Engineer: The target is a probable bacterial nicotinate-nucleotide adenylyltransferase.

Target sequence: MRIGILGGTFNPIHNGHLLIAEAAKRFCSLEKVVFIPCFMPPHKDTCDKDSPEIRYAMTNLAIAEYPDFMVSPIEIERKGKSYSRDTIQEIKIRYGAGVNIYFIAGTDTVAEINTWKDIDELLSLCRFIGINRPGYPSNIPEEYKEKIDVVEIAGMNISSSEIRRKIACGESIHGLVPECVEKYIYEYKLYQ

Starting binder: QLTPKERLFYDSAFERAKRQHKHKGPSPSSAEEFEELKEEADELMEEGDYKEAVRLISDYLLQ

In silico complex, binder last:
């Protein structure tokens, strides 16, 4: 079984995340993509509506039309700092040792993996899928190129921070998130 | 006894499981499997064990 892992804050989840998950699924012939919202204490400057439970709920709404996508609460349940190694190890326990895990990250994140604690152990547990914008250098460290598949995806210029800024300024976010997520954000007055 | 956030956490997981069950379409084995999930999750929720209920649903969804 080939499974992609897409971690993030998802505050909120947006169409860029879905595009990445779809492209990774197609490029690496993944059977499933598991979205893993991180656990983060609410920011001092934000309201408690940015809770991990709310981010989990919005992520489930966003993937409603994607039967091969799922959301795991594994990092939210852990409630502490979460390291990718611990998350990947737990997924292997739940799916079995024969599962092939693909860690999905932006190439700017992957470019720094040589500085990660326990990177060699992590690479023994999974492969990486580096997501890159067309025309941008990947900058993947040479020693890790054989363990990393690069996928170029156009149209990824969506960020959760820009969405939050637009909402705070009264600007429309239409088309940046799935419609059901947009309705949820306005109904519960998130990010205002 | 559950807070609104704890209820939301459970409800989100269960609604996803319902949607996935409908998507699979009717078969005797899938219907039995979902009914067993529902019964066990309901028991856990009656005991206030919402975290175990969400974990159970998450494992169902991962298969």
């Amino acid at each position: 079984m080939r499974i992609g892992i897409l971690g993030g804050t998802f505050n909120p989840i947006h169409n860029g995340h879905l595009l990445i998950a779809e492209a990774a699924k197609r490029f690496c012939s993944l059977e499933k993509v598991v979205f893993i919202p991180c656990f983060m204490p609410p920011h001092k400057d934000t309201c408690d509506k940015d809770s991990p439970e709310i981010r989990y709920a919005m992520t489930n709404l966003a993937i409603a039309e994607y039967p091969d996508f799922m959301v795991s609460p594994i990092e939210i349940e852990r409630k502490g700092k979460s390291y990718s190694r611990d998350t990947i190890q737990e997924i292997k326990i739940r799916y079995g040792a024969g599962v092939n895990i693909y860690f999905i990250a932006g190439t700017d994140t992957v470019a720094e993996i040589n500085t990660w604690k326990d990177i060699d152990e992590l690479l023994s547990l999974c492969r990486f899928i580096g997501i890159n914008r067309p025309g941008y250098p990947s900058n993947i460290p040479e020693e890790y190129k054989e363990k990393i598949d690069v996928v170029e995806i156009a149209g990824m210029n969506i960020s959760s921070s820009e969405i939050r800024r637009k909402i705070a300024c009264g600007e429309s976010i239409h088309g940046l998130v799935p419609e059901c997520v947009e309705k949820y954000i306005y109904e519960y007055k998130l990010y205002q | 006894q559950l807070t609104p956030k704890e209820r939301l956490f459970y409800d989100s997981a269960f609604e996803r499981a319902k949607r996935q069950h409908k998507h699979k379409g009717p078969s005797p084995s899938s219907a039995e499997e979902f009914e067993e999930l529902k019964e066990e999750a309901d028991e856990l929720m009656e005991e206030g064990d919402y975290k175990e209920a969400v974990r159970l649903i998450s494992d169902y969804l991962l298969q």

Analyst: All structures and binding outcomes here are computer predictions, not measurements.

Engineer: The first mutant has the binder swaps R16->F and L62->I. R16 touches target N60 and I63 and hydrogen-bonds to the backbone of I63, Y66 and F69. L62 lies against target V34, M70 and Y95, with backbone hydrogen bonds to K32 and Y95.

Analyst: The pair is predicted to impair binding severely, and no reliable complex emerges. A rigid ring may fit poorly where arginine reaches the backbone, or isoleucine may suit the helix less well. Either swap could be responsible.

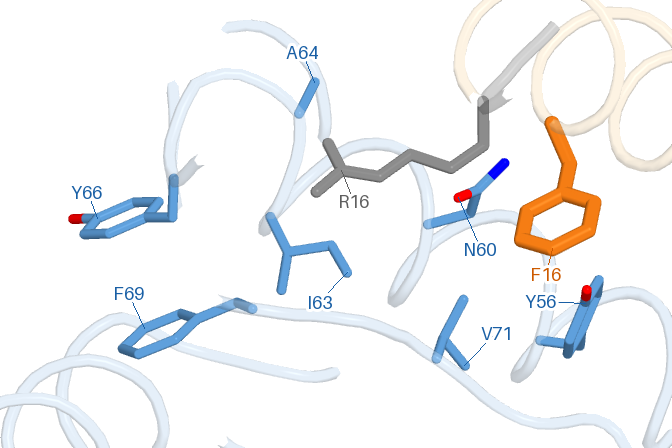
R16->F near target I63, Y66 and F69, with the old side chain gray, the new one orange and target residues blue. Throughout, dashed lines are the polar contacts of just the one model drawn; only those that persist from model to model count as bonds in the text.

Engineer: What about D59->G alone? Binder D59, on helix 3, forms a salt bridge with target R94.

Analyst: It is far inferior to the start by the score, with no dependable placement. Glycine removes the charge that pairs with R94 and tends to loosen helices, so both effects may contribute.

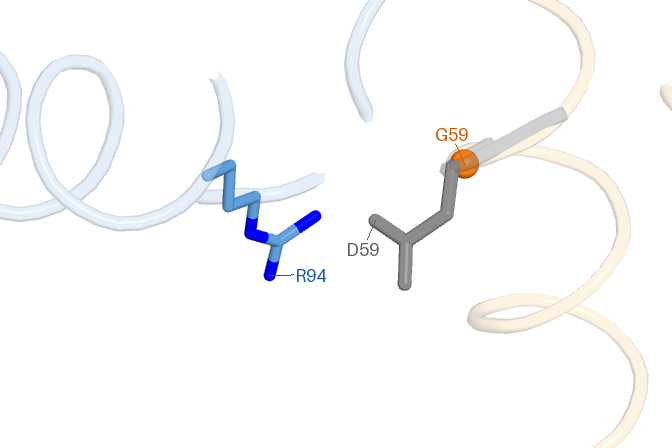
D59->G near target R94, overlaid on the earlier design's pose.

Engineer: Next come S12->A, H23->L and L62->M. Binder S12 rests on target Y56 and A57, H23 on P67, and L62 on V34, M70 and Y95.

Analyst: This mutant is much less likely to bind, by the model. Its position on the target is too uncertain to show contacts, and I can't single out a swap.

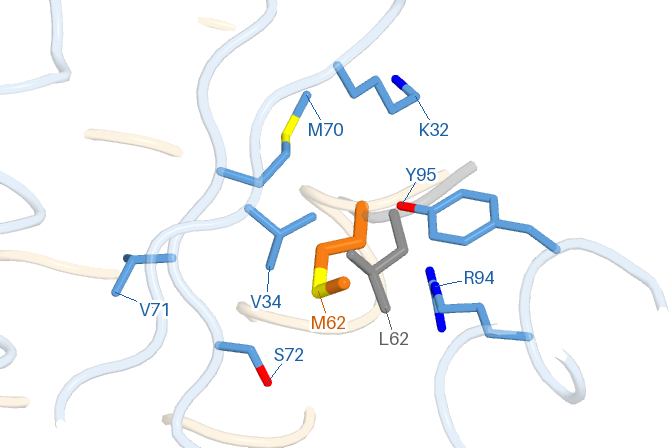
L62->M beside target V34, M70 and Y95.

Engineer: Suppose L62->M comes with S58->F. Binder S58 touches only target P73, a helical turn away from L62.

Analyst: That is predicted to improve binding greatly, and it becomes the best design so far. F58 spreads across target V34, V71, S72, P73 and Y95, while M62 meets K32, V34 and Y95. Binder D59 gains a hydrogen bond to Y95, though Q63 loses its bond to K32. The ring probably covers a largely nonpolar patch that serine is too small to fill, but the swaps aren't tested separately.

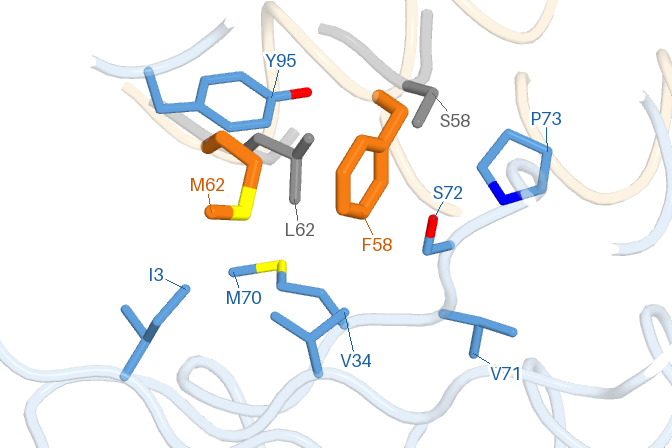
S58->F and L62->M among target V34, M70, V71, P73 and Y95.

Engineer: On that design, take F9->M, S12->A and R19->K, all in helix 1. F9 contacts target E53, Y56, P73, I76 and E77. S12 sits on Y56 and A57, and R19 on A64.

Analyst: Together they are expected to hurt, so they are dropped. A12 retains serine's partners, and K19 keeps A64 and forms a salt bridge with target E65. M9, however, reaches only E53 and Y56. Losing the contacts around P73 may outweigh the added charge pair.

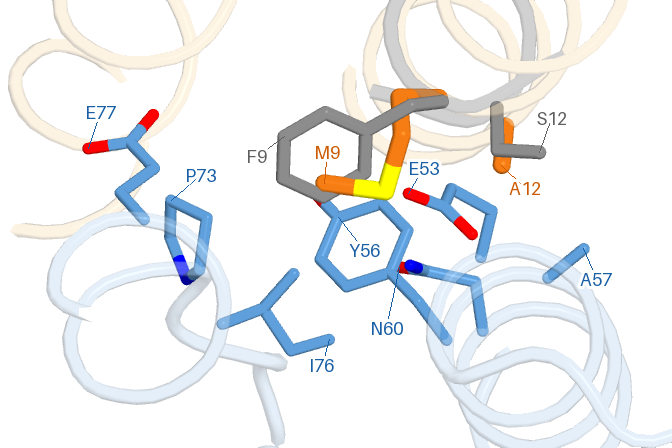
F9->M and S12->A near target E53, Y56, A57 and P73.

Engineer: How about K5->P with Q20->H? Binder K5 lies along target D48, S51 and E53, pairing its charge with D48. Q20 touches target P67 and hydrogen-bonds to its backbone.

Analyst: By the score, this is inferior to the best design so far. P5 touches only target I54, and H20 finds no lasting partner. Removing a positive charge beside acidic residues is a plausible cost, although both positions give up polar contacts.

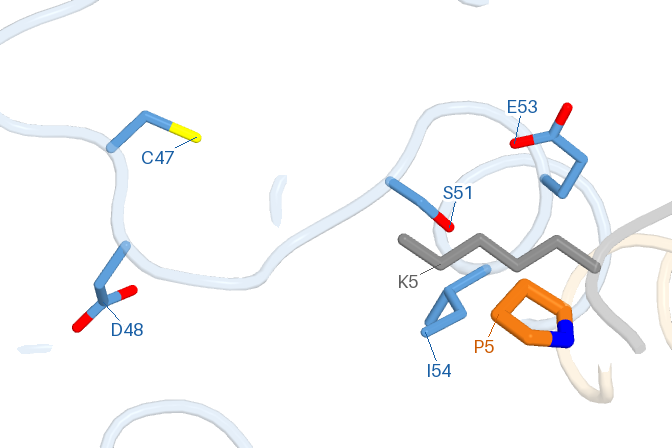
K5->P near target D48, S51, E53 and I54.

Engineer: Now K5->Y, F9->L and R16->V. In the binder, K5 pairs with target D48, F9 sits between Y56 and P73, and R16 bonds to the backbone of I63, Y66 and F69.

Analyst: The model makes binding far less likely and cannot settle on a complex. The mutant loses a salt bridge, shrinks a packing residue and adds valine, which helices disfavor. The damage could be cumulative.

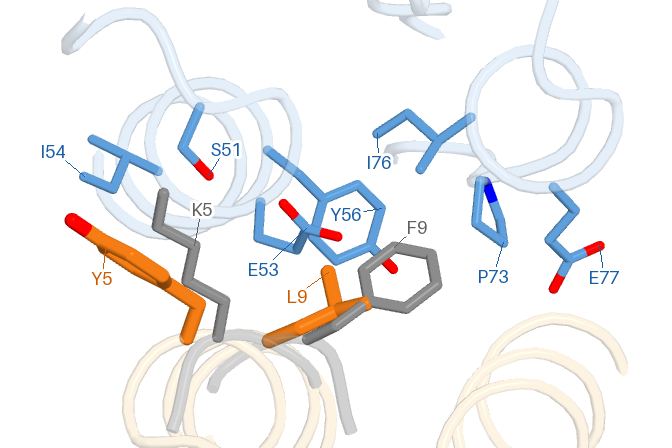
F9->L and K5->Y near target S51, E53, Y56 and P73.

Engineer: And F9->H, A13->W and H23->F? Binder F9 and A13 both touch target Y56, and H23 leans on P67.

Analyst: These are expected to hurt badly, with no trustworthy pose. Histidine may be too polar beside target P73 and I76, and tryptophan may crowd Y56 where alanine fits. Both explanations are guesses.

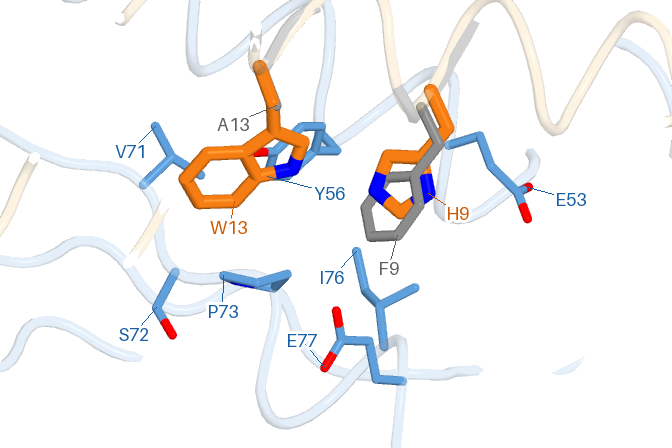
F9->H and A13->W near target Y56, P73 and I76, overlaid on the earlier design's pose.

Engineer: What does F9->M do by itself? The binder's ring contacts target E53, Y56, P73, I76 and E77.

Analyst: It is predicted to impair binding, so F9 stays. M9 keeps those partners except E77. Elsewhere, binder Q20 loses its packing against P67 and M62 against V34, while other contacts form. A flexible chain may seat the helix less firmly than the ring in this background, but the contacts give no clear explanation.

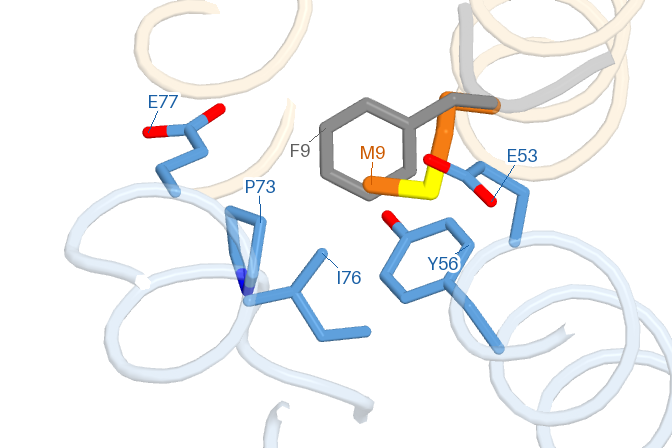
F9->M among target E53, Y56, P73, I76 and E77.

Engineer: Over on helix 3, consider K51->M. Binder K51 touches target E77 and sits near the positively charged K79.

Analyst: This mutant is superior by the score and takes over as the best design so far. M51 lies against target I76 as well as E77. The likely benefit is relief from repulsion by K79, together with nonpolar packing on I76.

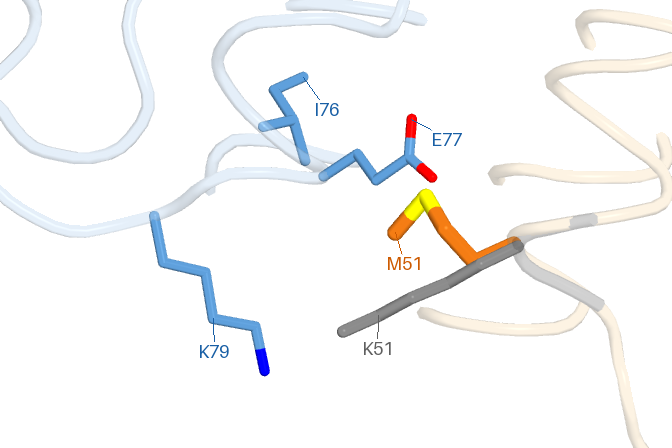
K51->M beside target I76, E77 and K79.

Engineer: With M51 in place, what about K24->R? Binder K24 has no persistent contact with the target.

Analyst: Predicted binding is essentially unchanged, and the swap isn't kept. R24 has no steady partner either. A few contacts shift elsewhere, but exchanging positive residues away from the interface would be expected to matter little.

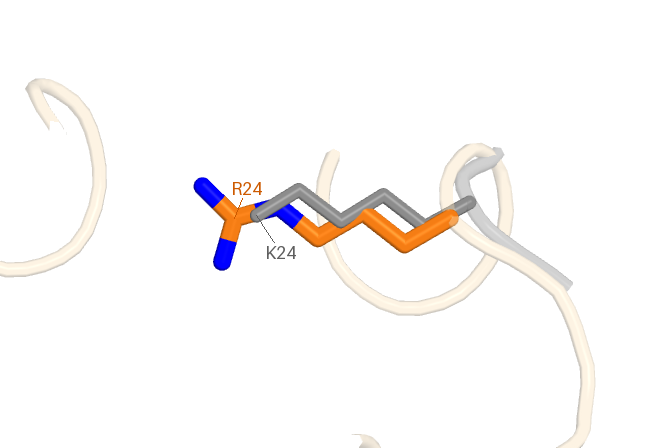
K24->R, with no target residue close enough to be drawn.

Engineer: Take K5->R, F9->N and R55->P. Binder K5 now touches target S51 and E53, and F9 touches E53, Y56, P73 and I76. R55 forms salt bridges with target E77 and E90, close to the like-charged R94.

Analyst: The score puts this far below the best design so far, and no credible complex forms. Proline probably disrupts helix 3 as well as removing those salt bridges, and asparagine is a poor match for the nonpolar contacts at position 9. Their shares can't be separated.

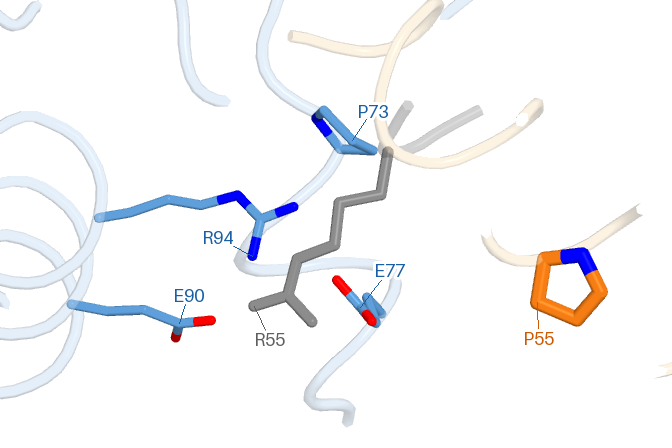
R55->P near target E77, E90 and R94, overlaid on the earlier design's pose.

Engineer: What about Q20->H alone? Binder Q20 still rests on target P67 and bonds to its backbone.

Analyst: By the model, it is about as likely to bind, so Q20 remains. H20 only grazes P67, while binder R16 trades its contact with I63 for a hydrogen bond to the P67 backbone. Glutamine's bond seems dispensable here. That points toward K5->P in the earlier pairing, although the background differs.

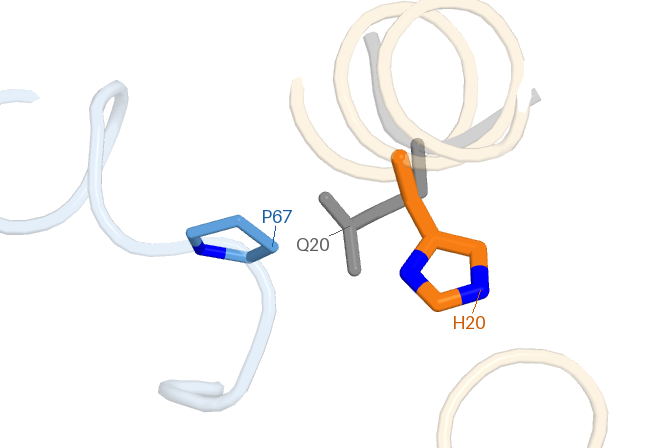
Q20->H beside target P67.

Engineer: Now combine F9->M, R16->A and Q20->H. Binder F9 contacts target E53, Y56, P73 and I76. R16 bonds to the backbone of I63, A64, Y66 and F69, and Q20 to that of P67.

Analyst: The combination is predicted to improve binding, making it the best design so far. M9 keeps all the ring's partners, A16 just brushes target N60, and H20 has no steady contact. Binder R19 gains a hydrogen bond to the N60 backbone, and L61 now bonds through its backbone to K32 and touches M70.

So arginine's hydrogen bonds aren't essential. Small, helix-favoring alanine may let the binder settle in a way that phenylalanine or valine doesn't. But R16->A is never tested alone, and F9->M is unfavorable by itself on an earlier design, so the gain belongs to the combination.

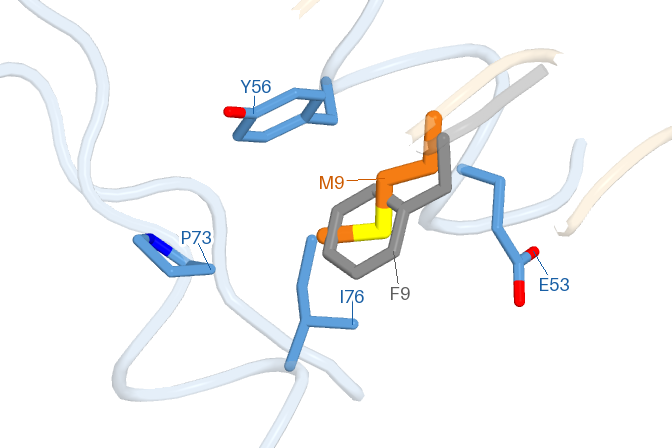
F9->M among target E53, Y56, P73 and I76.

Engineer: From there, take L8->V, F58->L and D59->E. Binder L8 lies on target I54 and A57, and F58 covers V34, M70, V71, S72, P73 and Y95. D59 pairs with R94 and hydrogen-bonds to Y95.

Analyst: These are expected to hurt greatly and aren't carried forward. V8 only skims target I54, A57 and Y184, L58 retains just M70 and S72, and E59 has no stable partner. The smaller nonpolar residues probably leave gaps, while glutamate may be too long for aspartate's geometry. All three sites lose contact, so none takes the blame alone.

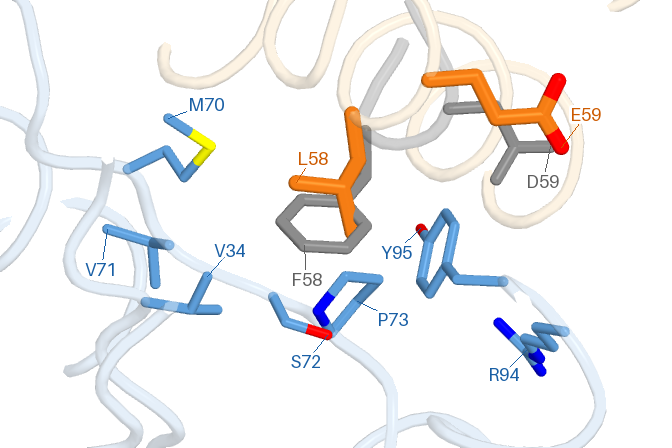
F58->L and D59->E near target M70, S72, R94 and Y95.

Engineer: Which design is best overall?

Analyst: The one carrying F9->M, R16->A, Q20->H, K51->M, S58->F and L62->M. It is far superior to the start by the score, and its modelled interface is confident.

Final binder: QLTPKERLMYDSAFEAAKRHHKHKGPSPSSAEEFEELKEEADELMEEGDYMEAVRLIFDYLMQ

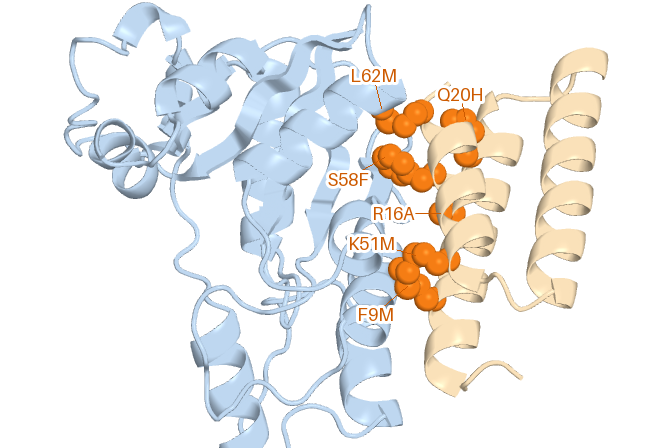
The final complex, with the target pale blue, the binder pale orange and side chains that differ from the start as orange spheres.

Engineer: What does this target want from a binder?

Analyst: The predictions favor nonpolar packing from two helices, edged by matched charges. On binder helix 3, they favor an aromatic ring at 58 over target V34, P73 and Y95, with methionine at 62 alongside. Position 51 does better with methionine against target I76 than with lysine near K79. The best designs keep binder R55 paired with target E77, and D59 with R94.

On helix 1, they keep L8 against target I54 and A57, small residues at 12 and 13 against Y56, and K5 near E53. Position 9 suits phenylalanine or, with A16 and H20, methionine. Positions 20 and 24 tolerate the swaps tried.

The predictions argue against glycine at 59. With less certainty, since these swaps come in groups, they disfavor proline at 5 or 55, polar residues at 9, bulk at 13, phenylalanine or valine at 16, smaller side chains at 8 or 58, and glutamate at 59.